An arginine projects from one helix of our target, a DNA-binding transcriptional regulator of the MarR family, offering a partner both a positive charge and a long hydrocarbon stem. We followed a 65-residue minibinder modelled against the surface around it.

The target sequence: MAVSLEVASRVGEDLVHLMKAMSALRHHVPRLHPDVETSAYPVIFAVSTGPLRVSAIAERVHSDVSTVSRQVSHLVQAGILEKVTDPGDGRAFNIALAPDGKQLLEDIHESRGQMFATLMADWSSREAKDFDLALRRLHDDLTRTFASSSTCTTTPPSHPSTTGKESM

The starting binder: SPELALDLFKLEIYGAIFAFAFGSPISEAYIRRRAKEFQKENPQYRIELDEDLDLTITNLNEEEQ

Computed backbone of the complex, before any changes:
Amino acid sequence: MAVSLEVASRVGEDLVHLMKAMSALRHHVPRLHPDVETSAYPVIFAVSTGPLRVSAIAERVHSDVSTVSRQVSHLVQAGILEKVTDPGDGRAFNIALAPDGKQLLEDIHESRGQMFATLMADWSSREAKDFDLALRRLHDDLTRTFASSSTCTTTPPSHPSTTGKESM
Amino acid sequence: SPELALDLFKLEIYGAIFAFAFGSPISEAYIRRRAKEFQKENPQYRIELDEDLDLTITNLNEEEQ
């Protein structure tokens, strides 16, 4: 039984309203480090998977190099980031998380988890699990739909549909 | 449709603001640039992001009618 257009439309509306409410959560996040503004968090997230040059950080966060350079300098002074030599080019520096930066990243993740635990405090474990499963299903459905149509590199959407479903 | 495009824009911007605060390397500058791009493509709307990234959308055609 396929979902009705009416129900699907309400899900779409509910997602917009939910995302607006979720975006407002940023106003309730506690200050986790006295020398780090939340506006600098994207730089921390950018280097969380490994050291990068300032120019690569700027590309990843979609900001100009001069702004990112100032943010990086401030975070280095605060002990959150550190300069490390590039092993492939000894004249170049990469920016990496310092130990205090790794701790701050962990604190950010914990703060997010505590926030949802508080929001869902009246939820049963079954309700929370069912919601998580529904979210994962929607995420997987979206990923599958757009991966087959948006594989910019080469994969055409015709691969899976031409072998078994071409009943015409 | 214009209504679908607006809903997709809202999801994009609110999601980016959430991600900016909670774990993605998405900058405030990126969010403001995307809003400006949508504004240029859809001049019937006025798109405003204040200094706290609170979004306001006004439909200028309906405001004049």

Every structure and every change in binding here was computed, and none was confirmed by measurement.

That arginine, the target's R26, formed a salt bridge with binder D54. The binder's first helix lay along the target from L15 to V29, while the following loop and second helix reached target F45, V61 and H62. A script chose substitutions in the binder, and each candidate was compared with its parent, the best design up to that point.

## Candidate 1

The D7T, L11A, I26E variant showed much poorer predicted binding. It could not be placed reliably on the target. Binder L11 had rested against target L15 and V16, which alanine may be too short to cover, while D7 and I26 had only grazed the surface. We kept the starting design.

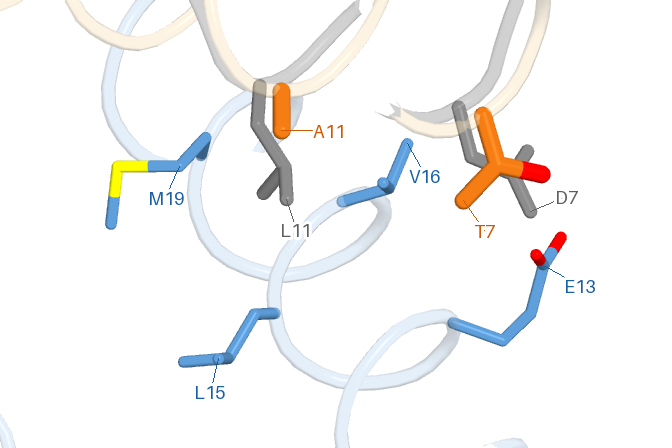
L11A and D7T near target L15, V16 and M19, with old side chains gray, new ones orange and target residues blue. These views use one predicted model apiece and draw its polar contacts as dashes; the discussion ignores those that don't recur across predictions.

## Candidate 2

According to the structural model, F22D, G23F, S27F and Y30T greatly decreased binding. The variant's position was uncertain. Binder F22 had nestled among target L25, R26, V29, R112 and M115, and putting a charge beside so much hydrocarbon was probably costly. Phenylalanine also removed the hydroxyl of binder S27 next to target V61.

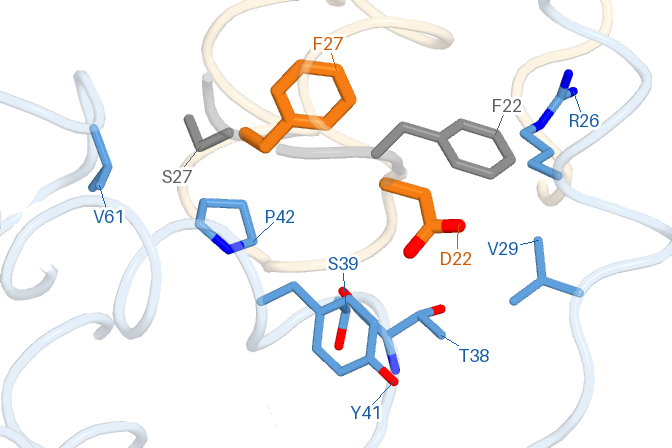
F22D and S27F, laid onto the parent's pose, near target R26, V29, P42 and V61.

## Candidate 3

Against the parent, S27D, A29Q and Y30R were predicted to make a far poorer binder. Again no dependable arrangement emerged. Binder S27 had hydrogen-bonded to the backbone of target V61, and Y30 had leaned on target H62. Aspartate may suit this spot badly, since it cannot donate a side-chain hydrogen bond as serine does.

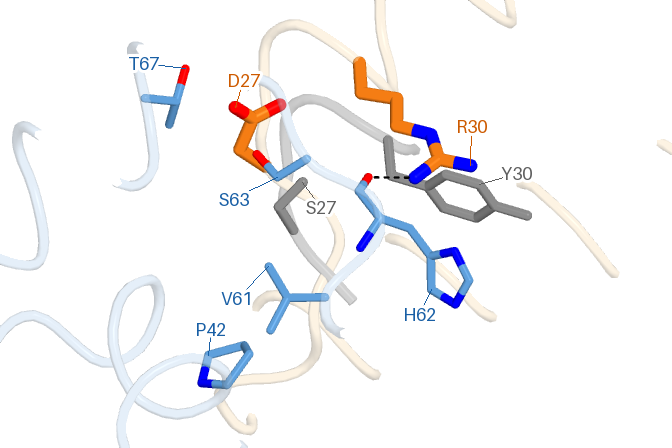
S27D and Y30R near target V61, H62 and S63.

## Candidate 4

Here's what D7E, A21Q and S24F did: they lowered predicted affinity. Binder Q21 met target R26 just as alanine had, and positions 7 and 24 still only skimmed the target. The larger side chains found no new partners, and the contacts did not explain the decline.

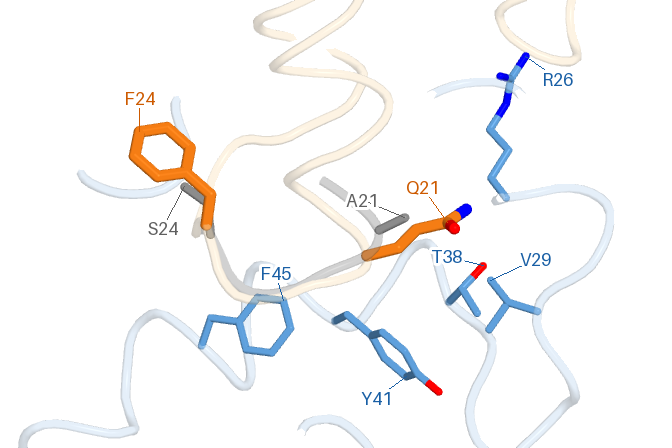
A21Q and S24F near target R26, T38 and F45.

## Candidate 5

With L11V, F22M, Y30M and D54N, the design was a weaker binder in the model. Binder M22 kept target R112 and M115 but let go of L25, R26 and V29, suggesting that a flexible chain filled this space less well than a ring. Neutral N54 reduced the binder's salt bridge with target R26 to a hydrogen bond, and binder P25 lost target A46 and R60.

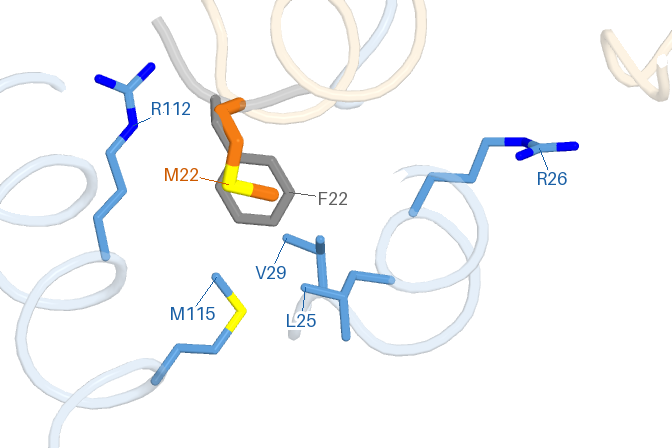
F22M among target L25, R26, V29, R112 and M115.

## Candidate 6

The F22M, G23S, S24G, Y30K variant showed poorer computed binding. This time binder M22 held only target R112. Binder S23 gained contact with target Y41 and F45, but binder F20 lost target P42, and binder P25 again left target A46 and R60. The new contacts apparently did not repay those losses.

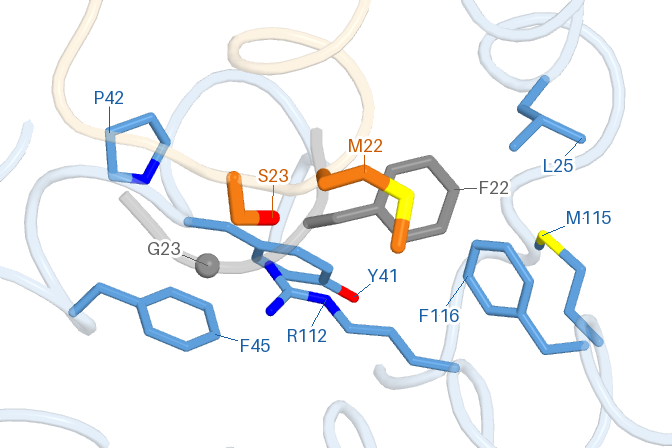
F22M and G23S near target Y41, F45, R112 and M115.

## Candidate 7

In the model, Y14E, A21F and Y30A decreased binding. The contacts alone looked promising: binder E14 kept target M19 and K20 and hydrogen-bonded to S23, while binder F21 added target T38. Perhaps glutamate and alanine covered less surface than the tyrosines they replaced. The starting design remained the parent.

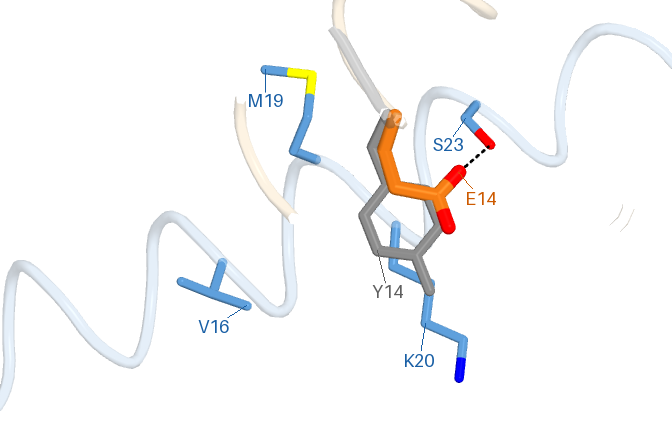
Y14E beside target M19, K20 and S23.

## Candidate 8

Against the parent, Y14W, F18Y and F20K were predicted to make a better binder. Binder W14 laid a broader ring over target M19, K20 and S23, and binder Y18 reached target L25 as well as M22. Binder K20 kept target P42 but gave up S39. Elsewhere, binder L11 gained target M19, and binder D54 lost its hydrogen bond to target H27.

Fuller coverage of the target's methionines and leucine is a plausible explanation, though no substitution was tested alone. All three went forward in the new parent.

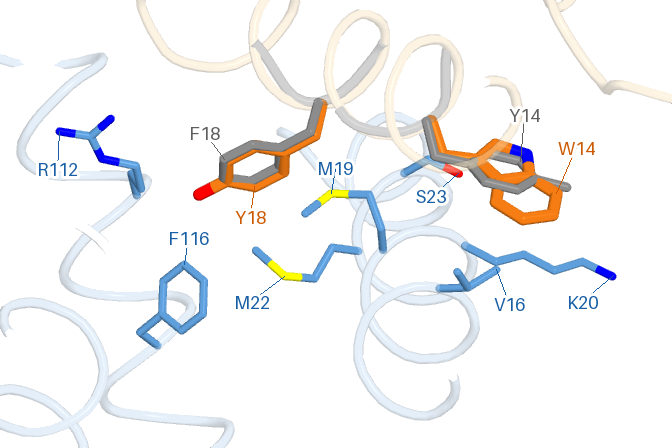
Y14W and F18Y near target M19, K20, M22 and S23.

## Candidate 9

I17V, A19V, K20L and Y30M sharply lowered predicted affinity. Binder V17, L20 and M30 kept their positions' partners, while V19 lost a faint contact with target F45. The likelier damage lay elsewhere: backbone hydrogen bonds vanished between binder F22 and target R112, and between binder S27 and target V61. Modest changes may have unsettled the neighbouring loop.

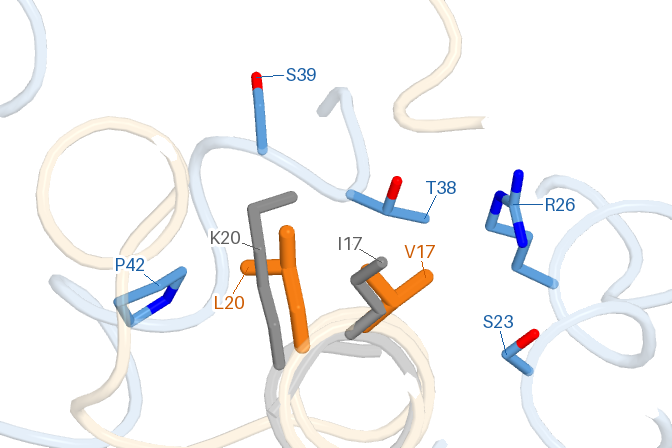
K20L and I17V near target S23, R26 and P42.

## Candidate 10

As a variant of the parent, D7R, Y18W, R33I was computed to be a much weaker binder. The model offered no trustworthy placement. Binder Y18 had fitted against target M22 and L25, where tryptophan might be too bulky, but the changes beside target V16 and H62 could also have mattered.

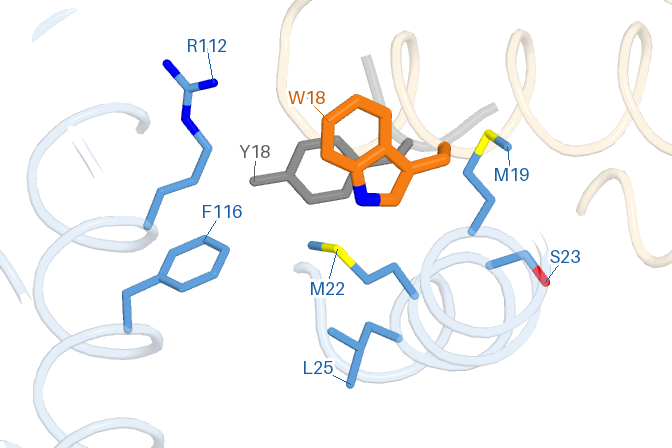
Y18W near target M22, L25 and F116.

## Candidate 11

The Y18W, S24M, L53W variant showed far poorer predicted binding. Binder W18 extended to target F116, and binder W53 lay against target R26, keeping its backbone hydrogen bond. However, binder K20 lost target P42, and binder P25 lost target F45. The added bulk may have won contacts in one place by prying the surfaces apart in another.

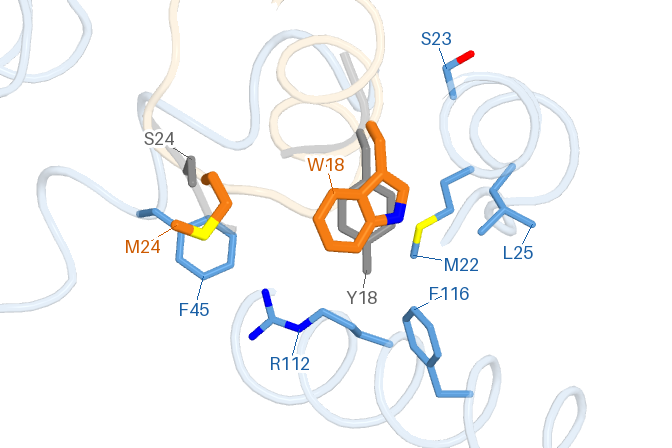
Y18W and S24M near target M22, L25, F45 and F116.

## Candidate 12

According to the model, I17D, R33V and D54S greatly decreased binding. The salt bridge to target R26 moved from binder position 54 to the new D17, and S54 scarcely reached the arginine. Binder F22 also lost target L25, and binder S27 lost its backbone pairing with target V61. Moving the acid apparently failed to replace the original arrangement.

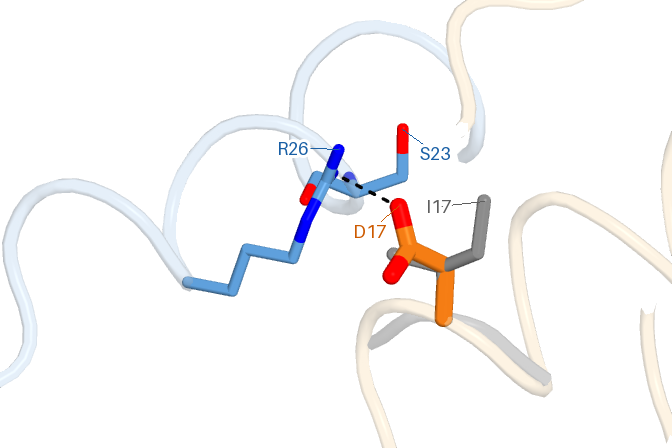
I17D beside target S23 and R26.

## Candidate 13

A21M, A29L and R33Q were predicted to leave the binder about as good as its parent. Binder M21 added target V29 and T38 to R26, but binder F22 lost target L25, so gain and loss may have cancelled. Binder L29 stayed peripheral, and Q33 made no lasting contact. We kept candidate 8.

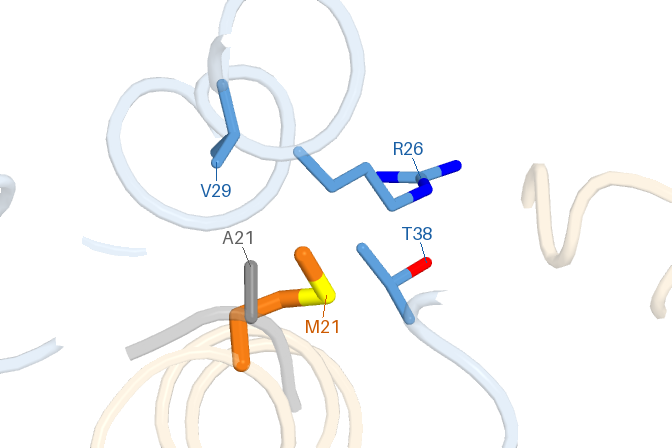
A21M among target R26, V29 and T38.

## Candidate 14

Here's what D7N, W14Y, Y18W and K20N did: they cut predicted affinity substantially. Binder W18 reached target M115 and F116, and the restored Y14 kept the same partners, but N20 only brushed target P42. Binder S27 again lost its backbone pairing with target V61. A longer reach at position 18 did not amount to a better overall fit.

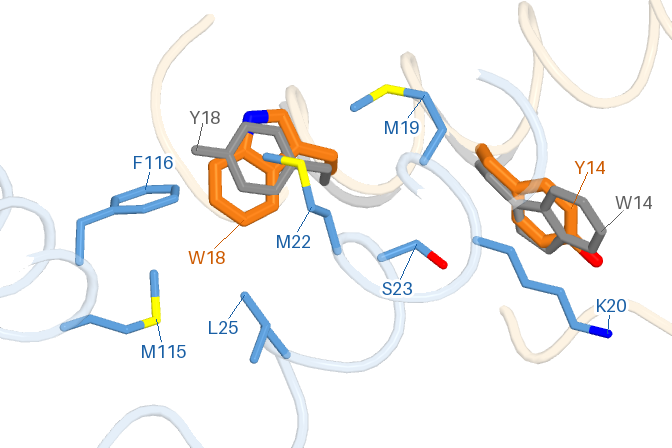
Y18W and W14Y near target M19, M22, M115 and F116.

## Candidate 15

With K10P, S24V and Y30R, the design was expected to be a far weaker binder. Its placement was unresolved. Proline lacks the backbone hydrogen a helix needs, so it may have distorted the binder where K10 had met target V16. Arginine also replaced the ring that had rested on target H62.

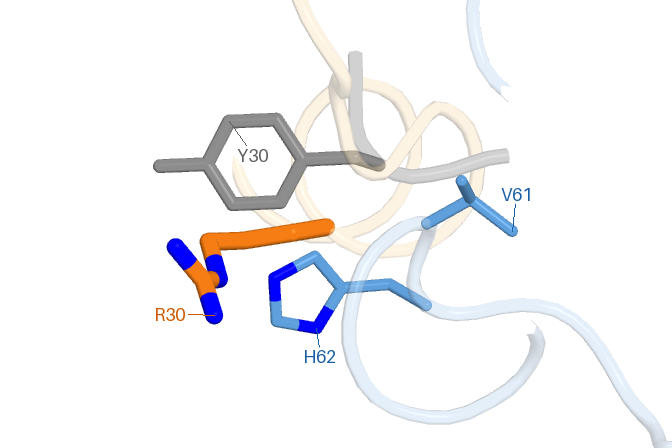
Y30R near target V61 and H62.

## Candidate 16

The A21H, A35V, E41A, E51D variant showed better predicted binding. Binder H21 retained target R26 and added T38, with no contacts lost elsewhere, while the other three positions stayed off the interface. A compact polar ring may suit this spot. Yet phenylalanine and methionine had also reached T38 in candidates that did not improve, so the distant substitutions may have contributed. All four were carried into the new parent.

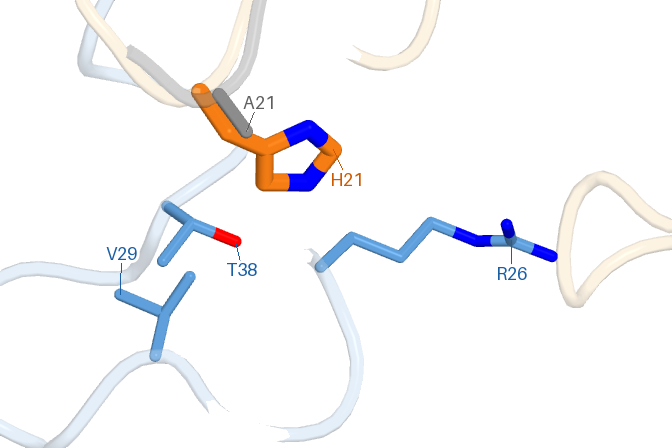
A21H among target R26, V29 and T38.

## Candidate 17

In the structural model, Y18M, K20E and I26Y strongly decreased binding. The binder shifted on the target. Its M18 traded target L25 for M19 and S23, its F22 lost target V29, and its P25 lost target F45 and R60. Binder E20 still met target P42, and Y26 stayed marginal. Losing the ring at position 18 may have helped the helix slip.

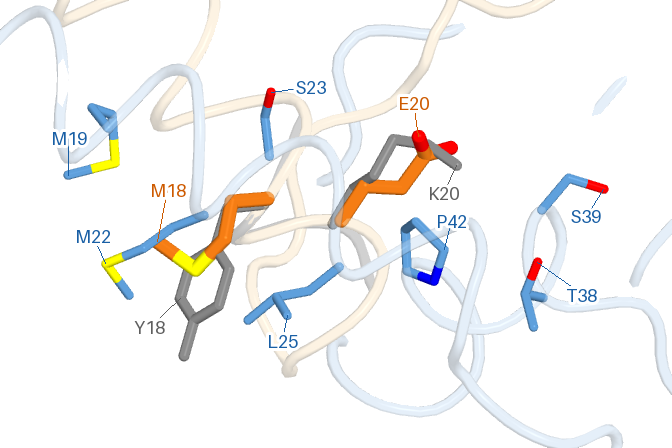
Y18M and K20E near target M19, M22, L25 and P42.

## Candidate 18

Against the parent, W14D, G23L, I26F and L53Y were predicted to make a much poorer binder. No convincing complex formed in the model. Binder W14 had spanned target V16, M19, K20 and S23, a surface that a short, charged aspartate could hardly cover. Replacing glycine may also have strained the binder's loop.

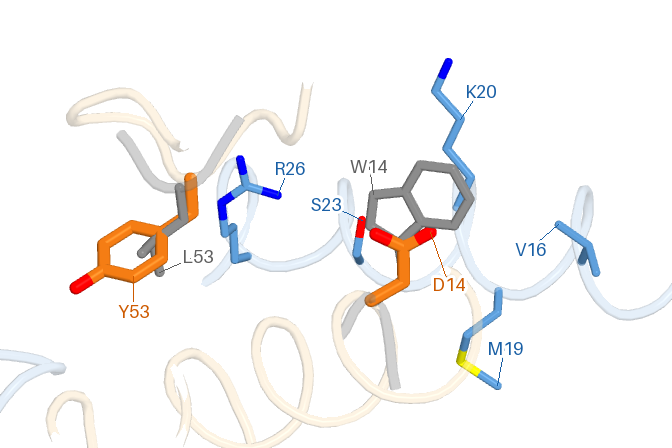
W14D and L53Y, laid onto the parent's pose, near target M19, K20, S23 and R26.

## Candidate 19

H21Q, F22V and L53A markedly lowered computed affinity. Binder Q21 lost target T38, while A53 kept its contacts with target R26. Binder V22 retained target R112 but lost L25, V29 and M115, and binder Y18, K20 and P25 each lost a partner too. As with methionine, removing the ring at position 22 seemed to loosen the surrounding interface.

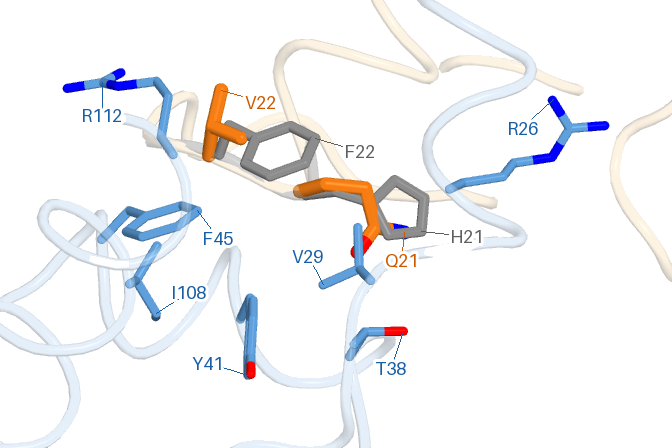
F22V and H21Q near target R26, V29, T38 and R112.

## The design and its target

The best design was candidate 16, carrying Y14W, F18Y, F20K, A21H, A35V, E41A and E51D. It was predicted to bind far better than the start, with a confidently modelled interface.

Its sequence: SPELALDLFKLEIWGAIYAKHFGSPISEAYIRRRVKEFQKANPQYRIELDDDLDLTITNLNEEEQ

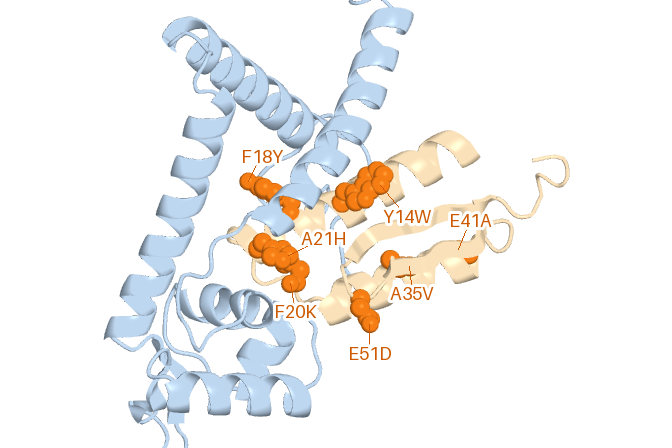
The whole final complex, with the target pale blue, the binder pale orange and side chains that differ from the start as orange spheres.

So what did this target want? Substitutions always came in groups, so each preference is an inference. The predictions favored a hydrophobic, largely aromatic face on the binder's first helix: L11 against target L15 and V16, W14 over target M19, Y18 against target M22 and L25, and F22 among target L25, V29, R112 and M115.

Around target R26, they favored binder I17 and H21 alongside the arginine, with D54 supplying the opposite charge. Farther along, they favored binder K20 by target P42, binder P25 against target F45, the small hydrogen-bonding S27 at target V61, and the ring of binder Y30 on target H62.

The predictions argued against acids at binder positions 14, 17 and 22, tryptophan at 18, proline within the first helix, and giving up the rings at 22 and 30. Above all, they favored side chains that filled the surface while preserving the backbone hydrogen bonds to target R26, V61 and R112.